The target is the damage-inducible protein DinB from Acidobacteriaceae.

Target sequence: MITISGNELQAWVDVVSQRWKDFIRAHPQVLTLPCDIRETQTVAQLLQHIVAVELRYAQRLAGVEETPYDSIPFDSAESIYHTHDQAMSVLSVVADRDDSFWDEWIQFATRSAGTMELPRHTVFVHLFMHSVRHYAQLATLVRQHGYPVDFAMDYIIMRPKNRPA

Starting nanobody, numbered sequentially along the chain: QVQLQESGGGLVQAGGSLRLSCAASGSMTKRDYLTWYRQAPGKQREWVATMNSDGLTIYASSVEGRFTLSRDNAKNTVYLQMNSLKPEDTAVYYCNLKGYFNSYWGQGTQVTVSS

Computed backbone of the complex, before any changes:
């Protein structure tokens, strides 16, 4: 039976996020490029959307108060990826909870689809898949505006090259 | 490579208190988190409490309100303050430091709570 580690998924998005942070730091003008993904108007707003979903879904998983979407900053690589770091921090406190915690159905309101009920493990996977889907869109968008994305986002990059001792 | 050493266990009467320490040697990352587990004789290992690198904590319902995690960053040590101890808290207590791909365990410290 194949199982997928939640640590692998989180490590993948964390590596991808660090590479995007470094890219935006090297090319801060990318933040002002026009964007029409998910009703955003700029790349900065798309990045806000990515990290806001990460943080708010992490908070839903942990059962703590959600940060308001409109309060999440998007003015720099530092402010955007501080929100990402907060999301990773929230996830770590529930990482070792047992199967009954992760199989539990949680209810939450969405902005576009009304109230949803889903198992925590589904919400956990969605959090990471949502981020990578939007980063794939972003990579195409910024390349088309003349900013080559020269780093990998493949799932396998999250693994250390050497097997643990 | 990280080494963990638990200490502070012992014999205490019900209603008493103990403070366990988990001292770490070696480098830890901002994504690492520290968990206390306990295992009573003939029982499965039980999750007790977790603290992440930002100091956020979560506790098992059986210990919430009685046990408190804290840390001393200068000593690279996490503490588990155990108050209002009950005989059912009797176990070997282990600390575990985990990151994405690494997991390090201490050797454990015995806690015995007499009625």

All structures here are computed, and every verdict on binding is a prediction drawn from a modeled interface rather than a measurement.

The first step, p.Ile58Pro, replaces a CDR2 side chain that rests against the target's Val93. The predicted effect is strongly negative, and the starting design remains the reference. The variant finds no reliable placement on the target. Proline restricts the backbone and lacks an amide hydrogen, so it may distort this stretch of the binder.

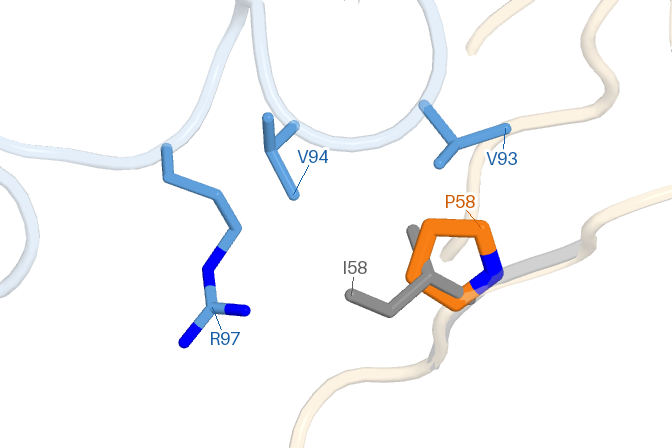
The p.Ile58Pro variant is laid onto the earlier pose near target Val93, Val94 and Arg97, with the old side chain gray, the new one orange and target residues blue. Dashes in these pictures mark polar contacts in a single prediction; a bond that most other predictions lack is treated as absent in the text.

Next comes p.Tyr100Met in CDR3. The tyrosine lies against the target's Gln10, Ala11 and Asp14, and hydrogen-bonds to Asp14. This swap has a large negative predicted effect and is dropped. No dependable pose emerges. Methionine is fairly large and nonpolar, but probably cannot stand in for a flat ring tipped with a hydrogen-bond donor.

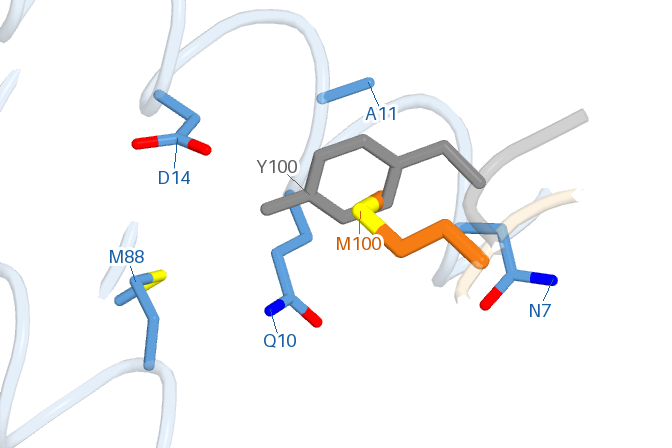
The p.Tyr100Met swap is shown with target Gln10, Ala11 and Asp14.

With p.Lys98Asp, the charge is reversed on a CDR3 residue that leans on the target's Asp96 and forms a salt bridge with it. The predicted effect is sharply negative, leaving the reference unchanged. The complex can no longer be modeled with confidence, plausibly because an attraction has become a repulsion between carboxylates.

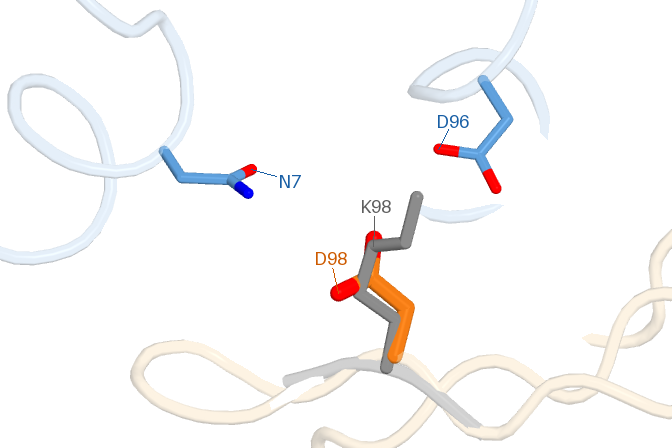
The p.Lys98Asp variant is laid onto the earlier pose beside target Asn7 and Asp96.

The swap p.Tyr100Asn returns to the ring that covers target Gln10, Ala11 and Asp14 and hydrogen-bonds to the last of these. Its predicted effect is heavily negative, so the tyrosine stays. Again the placement is uncertain. Asparagine can donate hydrogen bonds but is short. Taken with methionine, this suggests that the site needs broad packing and a polar tip together.

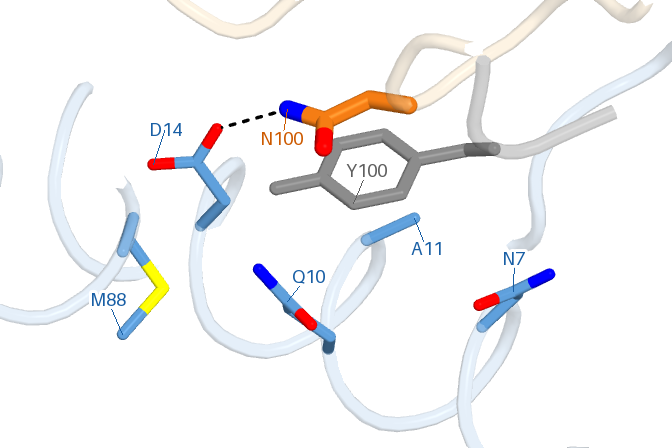
Target Gln10, Ala11 and Asp14 are drawn around p.Tyr100Asn.

In CDR2, p.Asp54Glu lengthens a side chain that hydrogen-bonds to the target's Ser89. The predicted effect is neutral, and the reference keeps its aspartate. Glutamate only grazes Ser89, so that particular hydrogen bond seems dispensable, at least while the residue remains acidic.

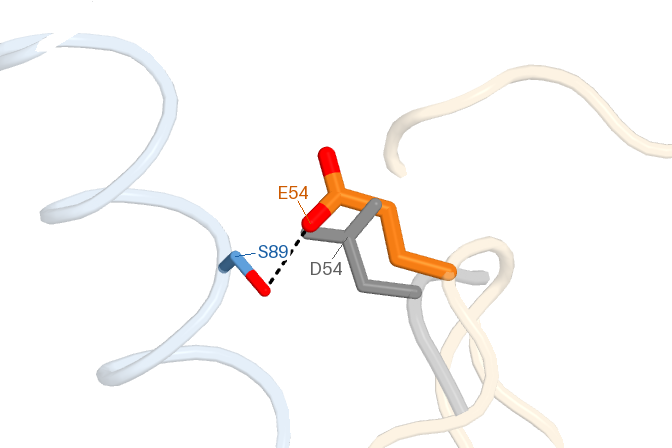
The p.Asp54Glu swap is shown beside target Ser89.

Nearby, p.Asn52Tyr alters a CDR2 residue that hydrogen-bonds to the target's Ser89, including its backbone, and to Ser92, while touching Val93. The step is rejected, with a strongly negative predicted effect. The variant has no convincing pose. A compact amide can satisfy several partners close against a helix, where a bulky ring probably has no room.

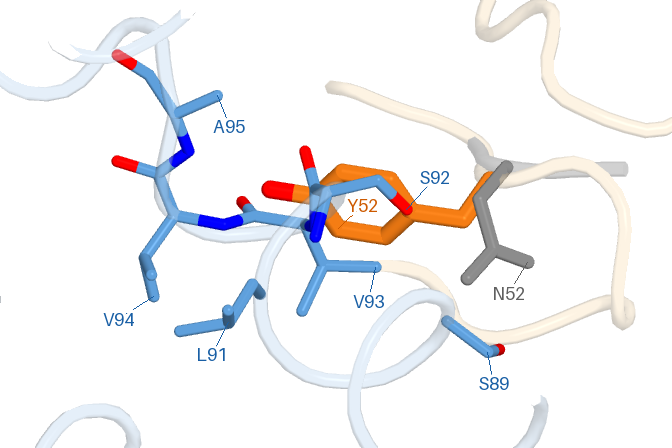
The p.Asn52Tyr variant is laid onto the earlier pose near target Ser89, Ser92 and Val93.

The CDR1 swap p.Thr29Gly removes a side chain that has no lasting contact with the target. The predicted effect is positive, and this variant becomes the reference. Glycine makes no steady contact either, so the contacts do not explain the gain. Its backbone freedom might help the loop present the binder's Lys30 and Arg31, but that is conjecture.

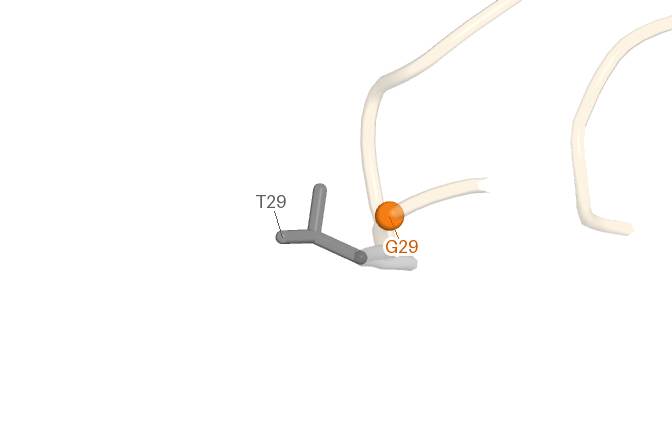
The p.Thr29Gly swap is shown with no target residue close enough to draw.

Further along CDR1, p.Tyr33Arg replaces a ring that sits against target Ser92, Ala95 and Asp96 and hydrogen-bonds to Asp96. Here the predicted effect is positive, and arginine joins Gly29 in the reference. It lies against the target's Asp96, forms a salt bridge with it and hydrogen-bonds to Asn7. Pairing with the acid's charge likely outweighs the loss of a hydrogen bond from the binder's framework Tyr37 to the same Asp96.

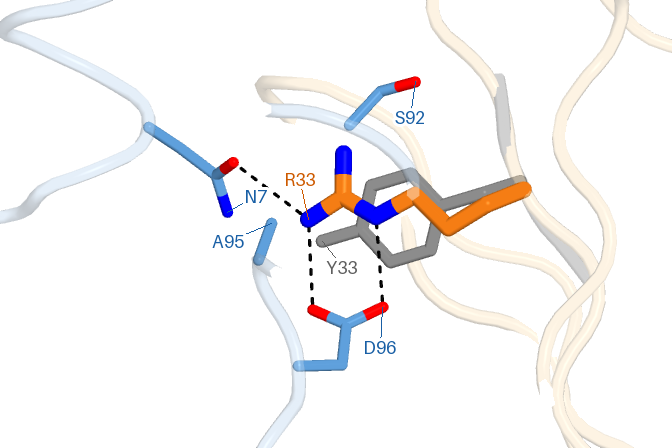
The p.Tyr33Arg swap is shown among target Asn7, Ser92, Ala95 and Asp96.

Then p.Arg33Gln puts a neutral amide in place of that arginine, the partner of target Asp96 and Asn7. A large negative predicted effect follows, and arginine is retained. The binder shifts, with Gln33 now touching and hydrogen-bonding to target Ser89. The binder's Lys30 loses its salt bridge to target Asp85, and the binder's Asp54 ends up near that like charge. Position 33 apparently helps hold the whole binder in register, which a shorter, uncharged side chain fails to do.

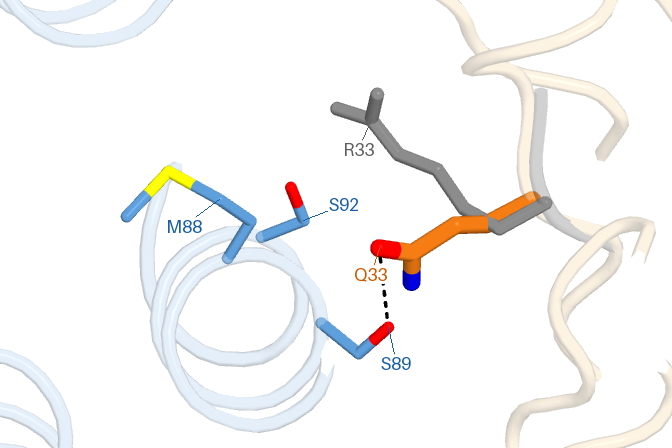
For p.Arg33Gln, the old binder is laid onto the new pose near target Met88, Ser89 and Ser92.

Also in CDR1, p.Arg31Thr shortens a residue that forms salt bridges with the target's Asp14 and Asp85 and rests on Met88. The predicted effect is negative, so the swap is set aside. Threonine merely brushes Asp14. It presumably lacks both the reach and the charge to link these acids, which lie on separate helical stretches.

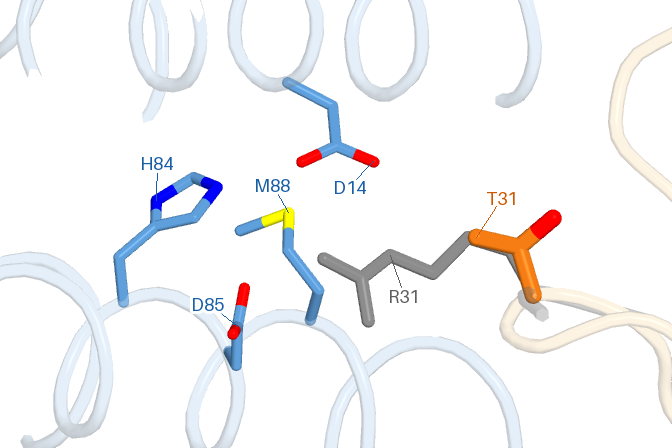
Target Asp14, Asp85 and Met88 are drawn around p.Arg31Thr.

The swap p.Leu56Ile moves the branch point of a CDR2 side chain that, in the current reference, covers target Ser89, Val90 and Val93. There is essentially no predicted effect, and leucine stays. Isoleucine keeps only the contact with Val93, while the binder's Asn52 loses its own contact with that valine. The patch seems to tolerate some variation in how a branched nonpolar residue fits.

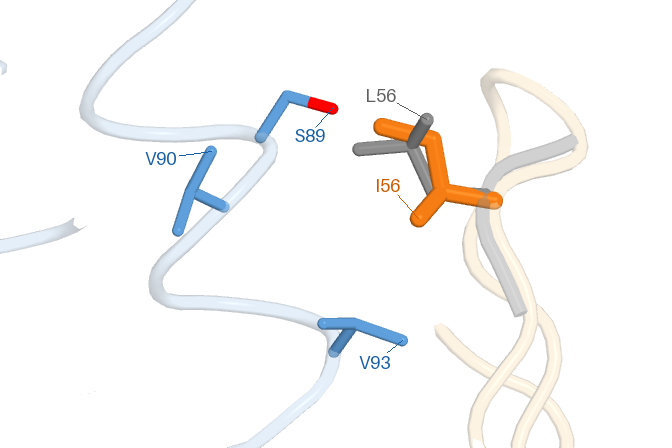
The p.Leu56Ile swap is shown with target Ser89, Val90 and Val93.

With p.Ile58Asp, an acid replaces the nonpolar CDR2 residue resting on target Val93. The predicted effect is positive, and Asp58 is carried into the reference. It forms a salt bridge with the target's Arg97. Elsewhere, the binder's Arg33 gains contact with target Ser92, and its Thr35 and Trp47 settle against target Asp96. The new charge pair probably draws this part of the target closer, more than repaying the lost nonpolar contact.

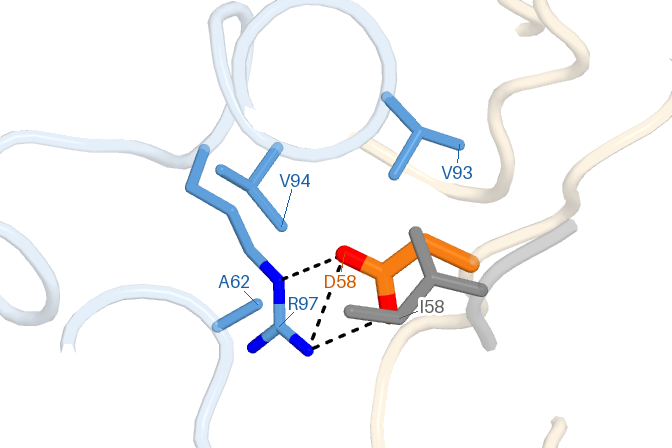
The p.Ile58Asp swap is shown near target Val93, Val94 and Arg97.

Next, p.Leu56Pro changes the leucine spanning target Ser89, Val90 and Val93. The predicted effect proves strongly negative, and the reference stands. Proline makes only glancing contact with Ser89 and Val93. The binder's Asn52 loses a hydrogen bond to target Ser89, and its Arg33 and Thr35 no longer press against target Asp96. Since isoleucine gives up some packing at no evident cost, the damage may come largely from proline reshaping CDR2.

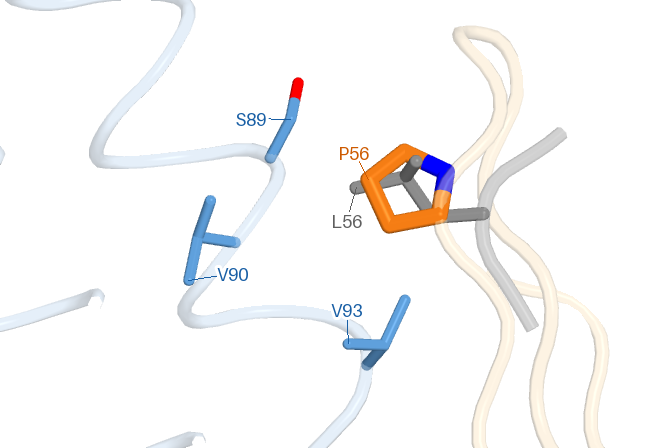
Target Ser89, Val90 and Val93 are drawn beside p.Leu56Pro.

The swap p.Asp58Leu puts a nonpolar residue where the binder pairs with target Arg97. It is discarded, as its predicted effect is negative by a wide margin. Leucine rests on target Val93, much as the original isoleucine does, but the salt bridge is gone. The binder's Arg33 also loses packing against target Ala95 and Asp96, and its Thr35 loses a hydrogen bond to Asp96. This supports the idea that the charge pair steadies neighboring contacts.

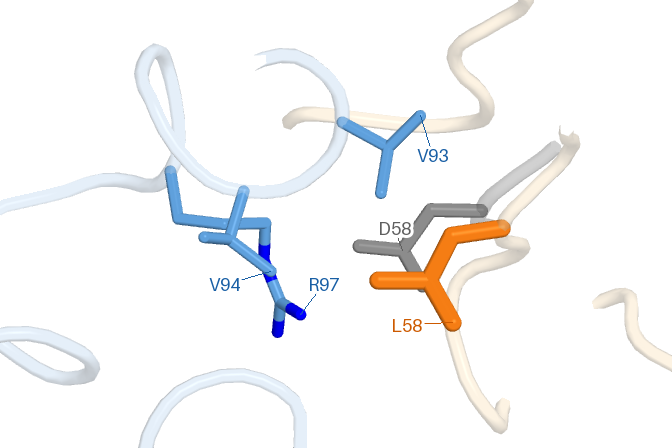
The p.Asp58Leu swap is shown with target Val93, Val94 and Arg97.

In p.Arg33Lys, one basic residue replaces another. The reference's arginine now lies along target Ser92, Ala95 and Asp96, with a salt bridge to Asp96. The predicted effect is negative, so arginine remains. Lysine keeps the salt bridge, touches Ser92 and hydrogen-bonds to its backbone, but gives up the packing against Ala95 and Asp96. The binder's Thr50 gains a hydrogen bond to target Asp96, while its Tyr100 loses contact with target Asn7. Charge alone seems insufficient, and arginine's broad, flat guanidinium group probably fits this surface better.

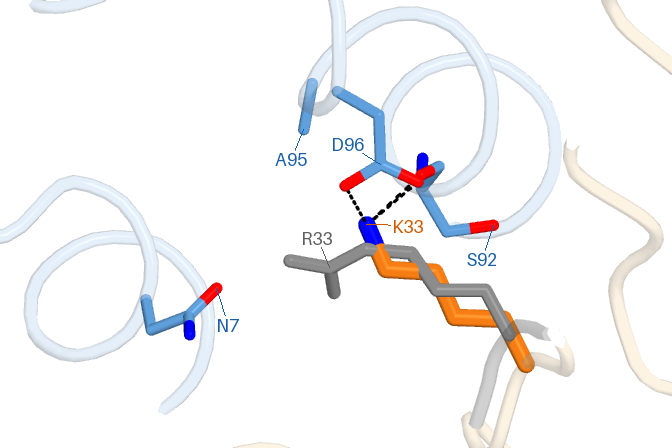
The p.Arg33Lys swap is shown among target Asn7, Ser92, Ala95 and Asp96.

The swap p.Asp54Ile exchanges the CDR2 acid that hydrogen-bonds to target Ser89 for a branched hydrocarbon. This carries a negative predicted effect and is not kept. Isoleucine touches Ser89, but the binder's Arg33 loses packing against target Ala95 and Asp96, and its Thr35 loses the hydrogen bond to Asp96. Glutamate also forgoes the bond to Ser89 without penalty, so the likelier cause is that a nonpolar, branched residue suits this loop position poorly.

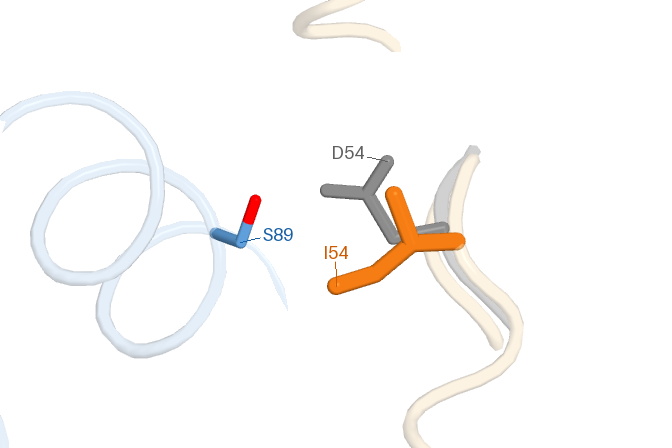
The p.Asp54Ile swap is shown beside target Ser89.

The best design overall is p.Thr29Gly + p.Tyr33Arg + p.Ile58Asp. Its interface is modeled with confidence, and its predicted binding is far better than that of the starting nanobody.

Final sequence: QVQLQESGGGLVQAGGSLRLSCAASGSMGKRDRLTWYRQAPGKQREWVATMNSDGLTDYASSVEGRFTLSRDNAKNTVYLQMNSLKPEDTAVYYCNLKGYFNSYWGQGTQVTVSS

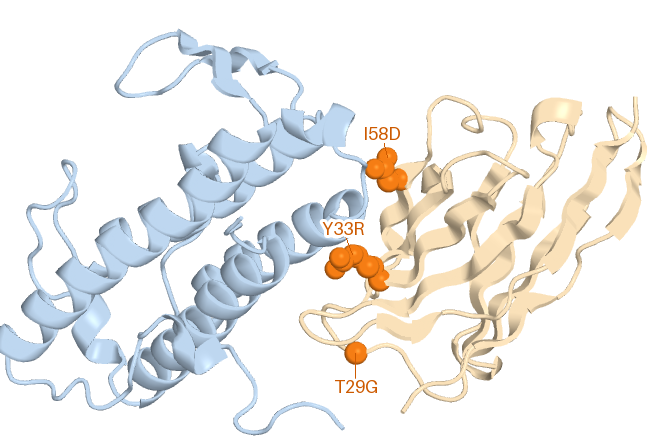
The whole final complex is shown with the target pale blue, the binder pale orange and the side chains that differ from the start as orange spheres.

On this target, the predictions favor a binder that matches the exposed charges. Target Asp96 is the hub, best met by the binder's Arg33 and Lys98, with Thr35 adding a hydrogen bond. The adjacent target Arg97 calls for an acid at binder position 58, while target Asp14 and Asp85 call for a long basic residue such as the binder's Arg31.

Around those charges, the models favor the binder's Tyr100 against the target helix bearing Gln10, Ala11 and Asp14, and its compact Asn52 against target Ser89 and Ser92. Binder position 56 accepts leucine or isoleucine over target Val93, position 54 accepts either acid, and glycine is preferred to threonine at 29. The binder's Lys30, Trp47, Thr50 and Phe101 also contact the target but remain untested.

The predictions argue against proline at binder positions 56 and 58, a bulky ring at 52, an acid at 98 and nonpolar residues at 54 or 58. They also disfavor replacing Arg31, Arg33 or Tyr100 with side chains that keep only part of their reach, shape or polarity.